Designing a minibinder for an HPA2-related acetyltransferase

The target is a histone acetyltransferase HPA2-related acetyltransferase from Sinorhizobium.

Target sequence: MLDEGALPFGLVAHDGATYLGSALIIFCDLEERPQYAPWVAAVWVDADHRRRGIGRALVRRAAEATFDLGHDVAYLCALPEKRSFYEAFGWRRVEEDVGPHGLTVLTFSRGV

Starting binder sequence: QNIEIKKVEANLGASFLMKLGFSRKEAMSFILRYIAYLDLNGRSDYAERFEEAIEDEDEEFLEFAETFKRNMKQ

Here is the predicted structure of the unmutated complex.
Amino acid sequence: MLDEGALPFGLVAHDGATYLGSALIIFCDLEERPQYAPWVAAVWVDADHRRRGIGRALVRRAAEATFDLGHDVAYLCALPEKRSFYEAFGWRRVEEDVGPHGLTVLTFSRGV
Amino acid sequence: QNIEIKKVEANLGASFLMKLGFSRKEAMSFILRYIAYLDLNGRSDYAERFEEAIEDEDEEFLEFAETFKRNMKQ
Repeated sequence: MLDEGALPFGLVAHDGATYLGSALIIFCDLEERPQYAPWVAAVWVDADHRRRGIGRALVRRAAEATFDLGHDVAYLCALPEKRSFYEAFGWRRVEEDVGPHGLTVLTFSRGV
Repeated sequence: QNIEIKKVEANLGASFLMKLGFSRKEAMSFILRYIAYLDLNGRSDYAERFEEAIEDEDEEFLEFAETFKRNMKQ
């Protein structure tokens, strides 16, 4: 019924046979805000491979994948100390202090 | 370095990993990493058997899960 495309799915960053990191694209990552969808979630880069732009690449490709599915906006939520990482490449704050962990919701729009 | 990003299906059960103490998000991240490991090492047919490995409590799978969980804390 919903025109959501093929959710959930994941993205994996790798160099040959070496795993570097991953991200999820899911319908809901914050139960307090069911009106936001879809979400880029569980962004992870192994410690040995950090600070090489891999996380940024994963998040960018995740947003692009949501746009390819027909969405105009992608969402993510992050702890306050991670906000500036996402803002540095075009994510914008929507809400702060959401849920029991005080998360910030950020968005990235198609065509930005 | 040659960084590539590929799409992986995430329609996999996470309930067993959650019994081991993973949050749902951690379990989903592990599933992606394990399937990517299998696929990148020429074992993509084993990815179809991922649910069986979980249900059978495969020793190598459990060892991989324990190592992953330990590294997530760091």

All structures and binding outcomes here are computed predictions, and none comes from an experiment.

With the starting binder as the baseline, what does N2K do near the beginning of its chain?

Result: No change in binding is predicted, and the baseline stays. Both Asn2 and the longer, positively charged Lys2 only graze the target's His14, Asp15 and Gly16. Lysine could pair with Asp15, but no salt bridge appears.

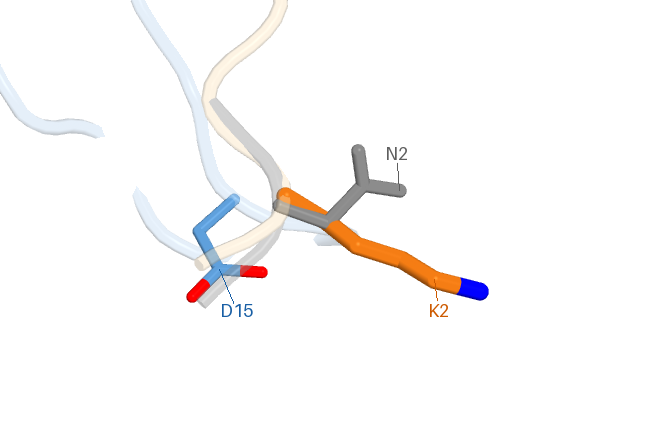
N2K beside the target's Asp15, with the old side chain in gray, the new one in orange and the target in blue. Throughout, dashed lines are the polar contacts of just the one model drawn; a bond that most other predictions lack is treated as absent in the text.

How does the binder respond to A10L + K25Y + R33I?

Result: Predicted binding is about level, so these swaps are set aside. In a binder loop, Leu10 meets the target's Pro8 and Phe9, as alanine did. In the second helix, Tyr25 trades lysine's salt bridge to the target's Asp29 and contact with Ala42 for packing against Ile26, Asp29 and Ala41. Ile33 still meets the target's Tyr19 but lacks arginine's salt bridge to Asp46, and the binder's Val8 leaves the target's Val12. New packing may offset the lost charge pairs.

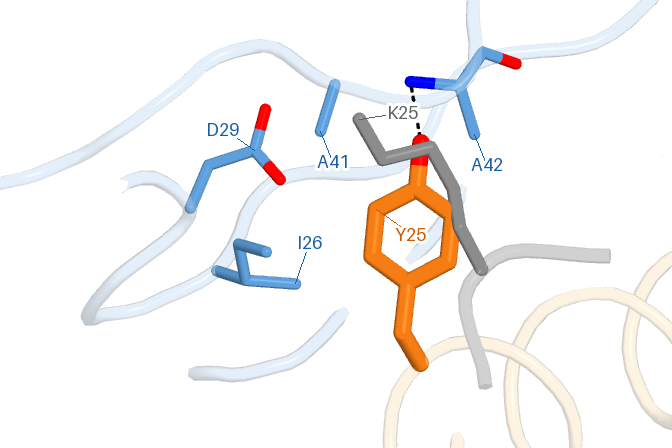
K25Y with the target's Ile26, Asp29, Ala41 and Ala42.

What happens with I5M, in the binder's strand?

Result: The variant is expected to bind much like the baseline, which stands. Ile5 lies against the target's Leu11, Ala13, Ala57, Leu58 and Arg61, between strand and helix. Methionine keeps all but Leu11, suggesting that this mostly nonpolar site accepts either hydrophobic shape. Elsewhere, the binder's Asn11 reaches the target's Pro8 and its Lys6 leaves His14.

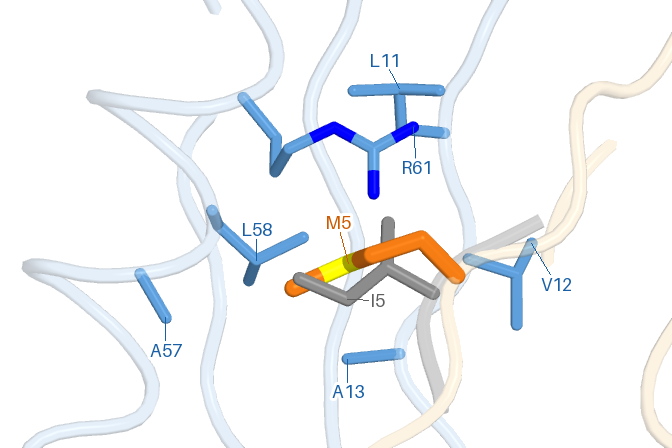
I5M among the target's Leu11, Ala13, Ala57, Leu58 and Arg61.

What does Q1N do at the tip of the binder?

Result: The prediction is essentially unchanged, and Gln1 stays. Glutamine brushes the target's Asp15 and Arg52, while the shorter asparagine brushes only Arg52. Such light contact probably contributes little.

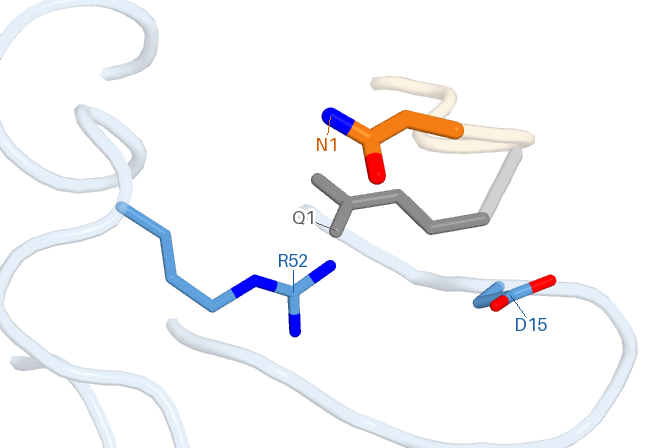
Q1N near the target's Asp15 and Arg52.

How does K7R + A10V fare, in the binder's strand and the loop after it?

Result: This is a predicted gain, and the variant becomes the baseline. Arg7 keeps lysine's contact with the target's Phe9 and adds a hydrogen bond to the backbone of the target's Ala6. Val10 keeps alanine's contacts with the target's Pro8 and Phe9 and also reaches Leu24, a nonpolar patch suited to its branched side chain. Either swap, or both, could be responsible.

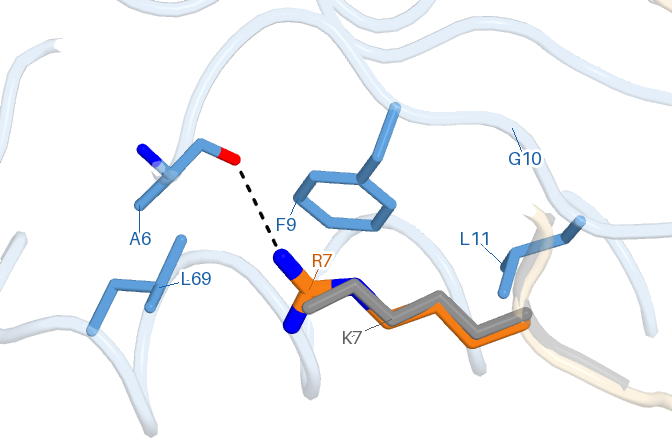
K7R with the target's Ala6, Phe9 and Leu11.

What does Q1N do on this baseline?

Result: It is expected neither to help nor to hurt, and is not kept. Gln1 here rests against the target's Asp15, which Asn1 only skims. Loosening that contact seems to cost little.

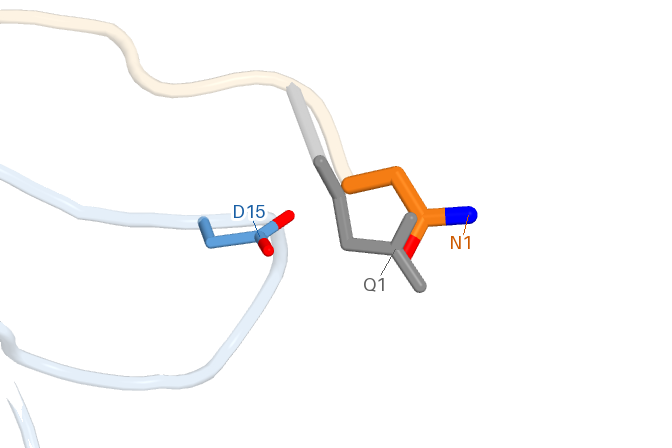
Q1N beside the target's Asp15.

What follows from R7N + L32F + L40A?

Result: The predicted loss is large, and the baseline holds. The variant cannot be placed reliably on the target, so its contacts are unknown. In the baseline, Arg7 meets the target's Ala6 and Phe9. From the binder's second helix, Leu32 covers the target's Gly10, Val12, Ser22 and Leu24, and Leu40 meets His14, Ala17 and Tyr19. Phenylalanine may crowd its site, while alanine and asparagine may fall short of theirs, but no single swap can be blamed.

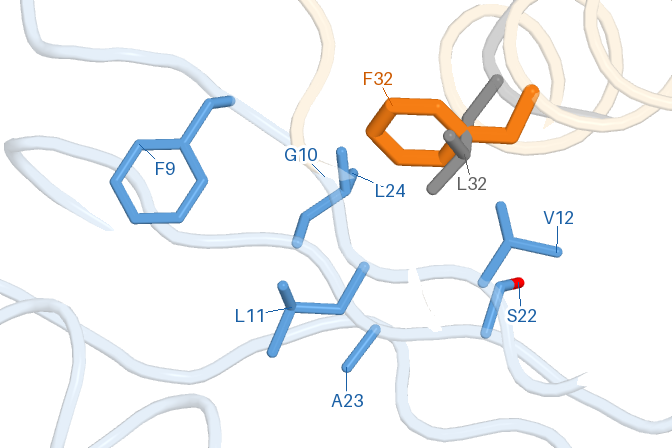
L32F, with the variant laid onto the earlier design's pose, near the target's Gly10, Val12, Ser22 and Leu24.

How does R33Y, in the binder's second helix, affect binding?

Result: The variant is predicted to bind more weakly, so Arg33 stays. Tyrosine keeps the contact with the target's Tyr19 but cannot form arginine's salt bridge to Asp46. The binder's Val10 also loses the target's Leu24, and its Leu40 loses Tyr19. Since the variant containing R33I gave up the same bridge without a net loss, disturbed packing may matter alongside charge.

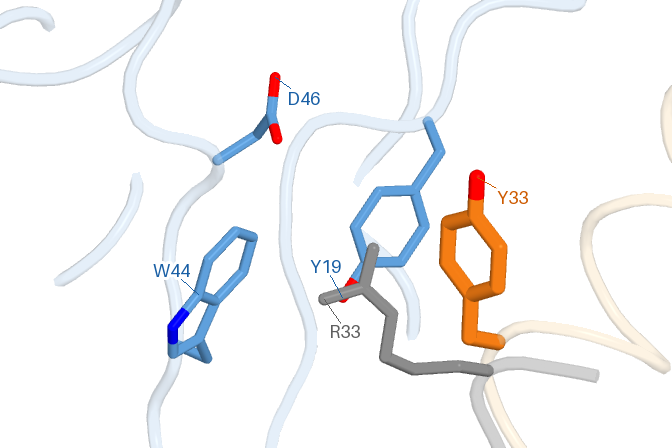
R33Y with the target's Tyr19, Trp44 and Asp46.

What is the effect of R7N + R33Q?

Result: The pair is expected to hurt and is dropped. Asn7 meets the target's Leu11, giving up arginine's contact with Phe9 and hydrogen bond to Ala6. Gln33 has no salt bridge to the target's Asp46 and only grazes Tyr19 and Ser22. Both side chains are shorter than arginine and uncharged, so lost reach or charge at either position could account for the outcome.

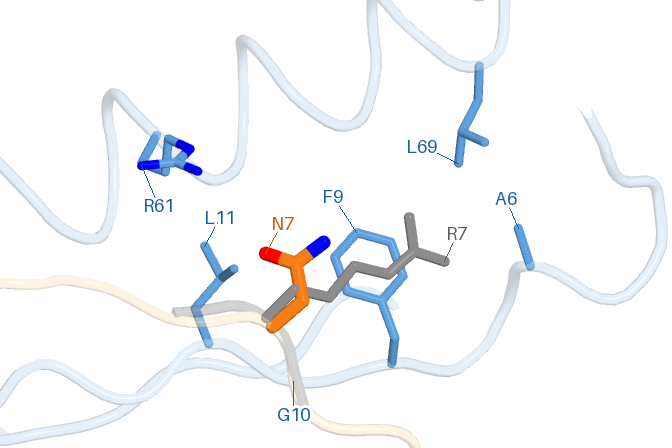
R7N with the target's Ala6, Phe9 and Leu11.

What happens with V8Y, in the binder's strand?

Result: A large gain is predicted, and Tyr8 enters the baseline. Like valine, tyrosine hydrogen-bonds backbone to backbone with the target's Gly10 and lies against Val12. Around it, the binder's Arg7 gains the target's Leu11 and its Lys25 gains Ala42, while its Lys6 loses His14 and its Leu32 loses Leu24. These contacts do not explain the size of the gain. The broad ring may cover the target's strand better, particularly near Gly10, which has no side chain.

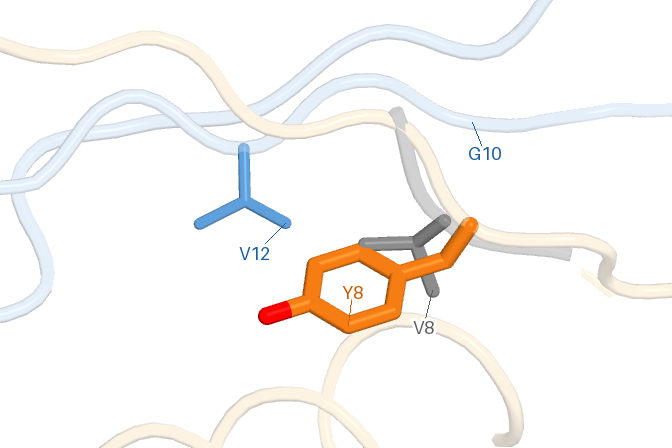
V8Y with the target's Gly10 and Val12.

How does Q1L fare at the binder's tip?

Result: It brings a predicted loss, and Gln1 remains. Glutamine only brushes the target's Arg52, whereas leucine lightly touches Ala13, His14, Leu20, Ile54 and Ala57, and the binder shifts. Its Ile3 leaves the target's Leu20 and Ile54 for Leu11, and its Asn2 takes over Glu4's backbone bond to the target's His14. A hydrophobic tip may compete for Ile3's site and pull the strand out of register.

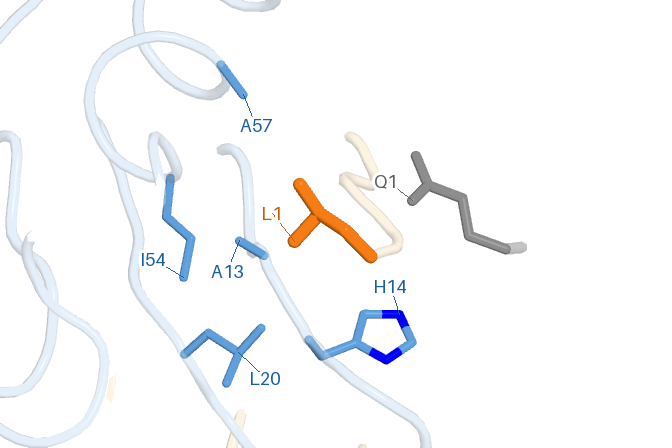
Q1L, with the old binder laid onto the new pose, near the target's Ala13, His14, Leu20, Ile54 and Ala57.

What comes of R7K + E9P + A47I?

Result: The variant is predicted to bind more tightly, and all three swaps are carried forward. Lys7 lies against the target's Phe9 and Leu11, just as arginine did. In the binder's loop, Glu9 skimmed the target's Gly5 and Pro8, while Pro9 makes no lasting contact. Neither alanine nor isoleucine at position 47, in the third helix, engages the target. The binder's Arg33 even loses its salt bridge to the target's Asp46, so the contacts do not explain the gain. Proline might stiffen the loop, or isoleucine might steady the fold.

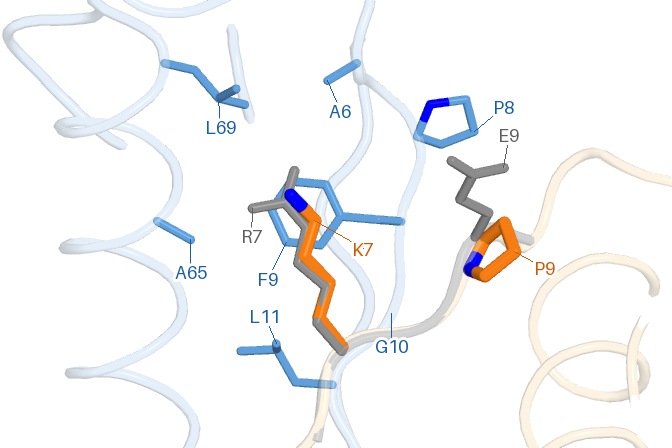
R7K + E9P with the target's Pro8, Phe9 and Leu11.

How does the binder respond to Q1N + L12V + E51L?

Result: Predicted binding holds steady, and the baseline is retained. Asn1 gives up glutamine's faint contacts with the target's Asp15 and Arg52. Binder positions 12, in a loop, and 51, in the third helix, have no persistent contact with the target before or after, which fits the flat outcome.

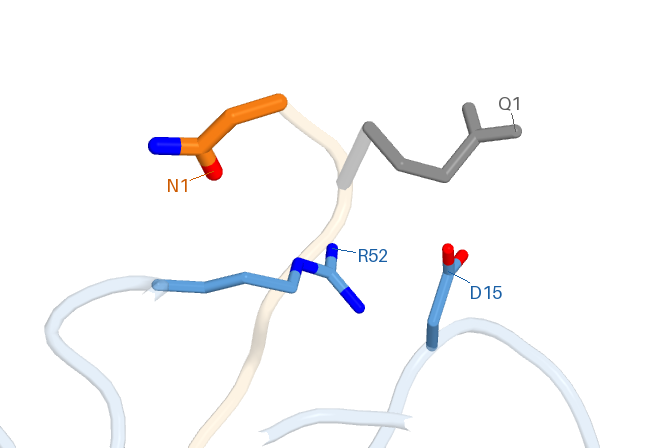
Q1N near the target's Asp15 and Arg52.

What does Q1N do by itself on the current baseline?

Result: Again no real difference is predicted, and Gln1 stays. Asn1 now hydrogen-bonds to the target's Arg52, where glutamine only brushed Arg52 and Asp15. A bond at a chain end may be worth little because water competes for the same groups.

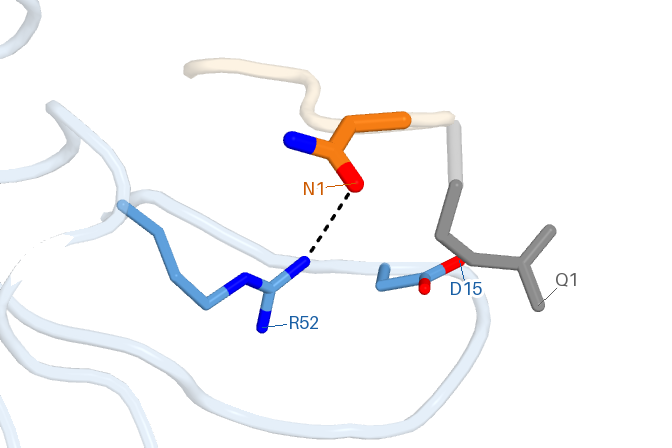
Q1N with the target's Asp15 and Arg52.

What is the effect of A53L, in the binder's third helix?

Result: The swap is expected to help, and it joins the baseline. Neither Ala53 nor Leu53 holds a contact with the target, so the interface offers no explanation. The larger side chain may improve packing within the binder and support its binding face indirectly.

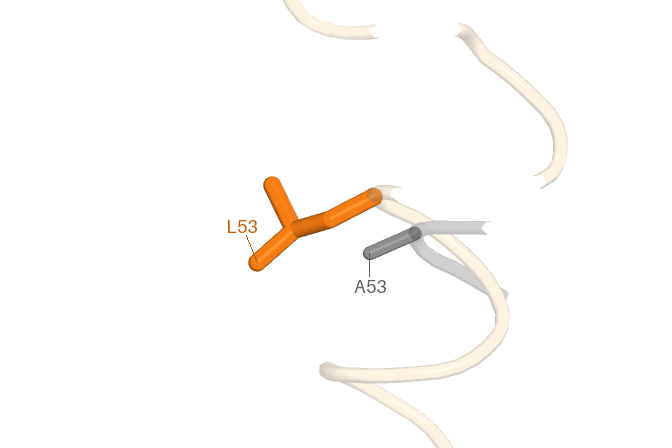
A53L, with no target residue close enough to be drawn.

What happens with I3W, just before the binder's strand?

Result: The variant is predicted to bind about as well as the baseline, so Ile3 stays. Tryptophan keeps isoleucine's contacts with the target's Leu20 and Ile54 and spreads onto Ala13, Asp15 and Ala57, while the binder's Leu32 loses the target's Ser22. The site has room for a large ring, but the extra coverage brings no evident advantage.

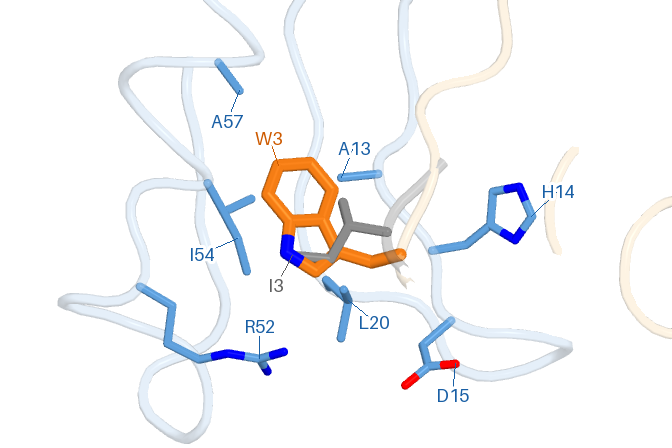
I3W among the target's Ala13, Asp15, Leu20, Ile54 and Ala57.

The best design overall is the baseline left by A53L. It carries V8Y + E9P + A10V + A47I + A53L, with position 7 back at lysine, and is predicted to bind far more tightly than the starting binder, with a confidently modelled interface.

Final binder sequence: QNIEIKKYPVNLGASFLMKLGFSRKEAMSFILRYIAYLDLNGRSDYIERFEELIEDEDEEFLEFAETFKRNMKQ

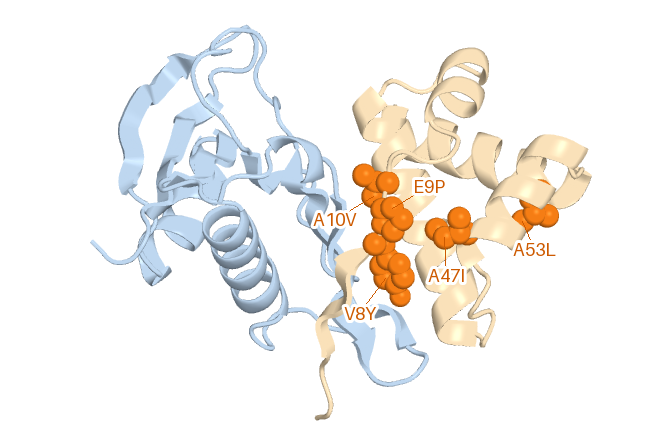
The final complex, with the target in pale blue, the binder in pale orange and the side chains that differ from the start as orange spheres.

The predictions favor a binder that pairs a strand with the target's strand, through backbone bonds from binder positions 4, 6 and 8 to the target's His14, Val12 and Gly10. Along it, they favor hydrophobic side chains at position 3, against the target's Leu20 and Ile54, and at position 5, against Ala13, Ala57 and Leu58. Lysine or arginine at position 7 reaches the target's Phe9. Tyrosine at position 8, over the target's Val12, gives the largest predicted gain from a single swap, and valine at position 10 fits against Pro8, Phe9 and Leu24.

The binder's second helix supplies the rest, with nonpolar Met28, Leu32, Ala36 and Leu40 along the target's sheet and adjoining loops. The binder's Lys25 pairs with the target's Asp29 and its Arg33 lies against Tyr19, though neither residue's salt bridge appears indispensable. Away from the target, the predictions favor Leu53 and, as part of a group of swaps, Pro9 and Ile47.

They argue against leucine at binder position 1, where polar side chains serve better, against tyrosine at position 33, and against the combinations R7N + R33Q and R7N + L32F + L40A. Added contacts alone, as with Trp3, are no assurance of a predicted gain.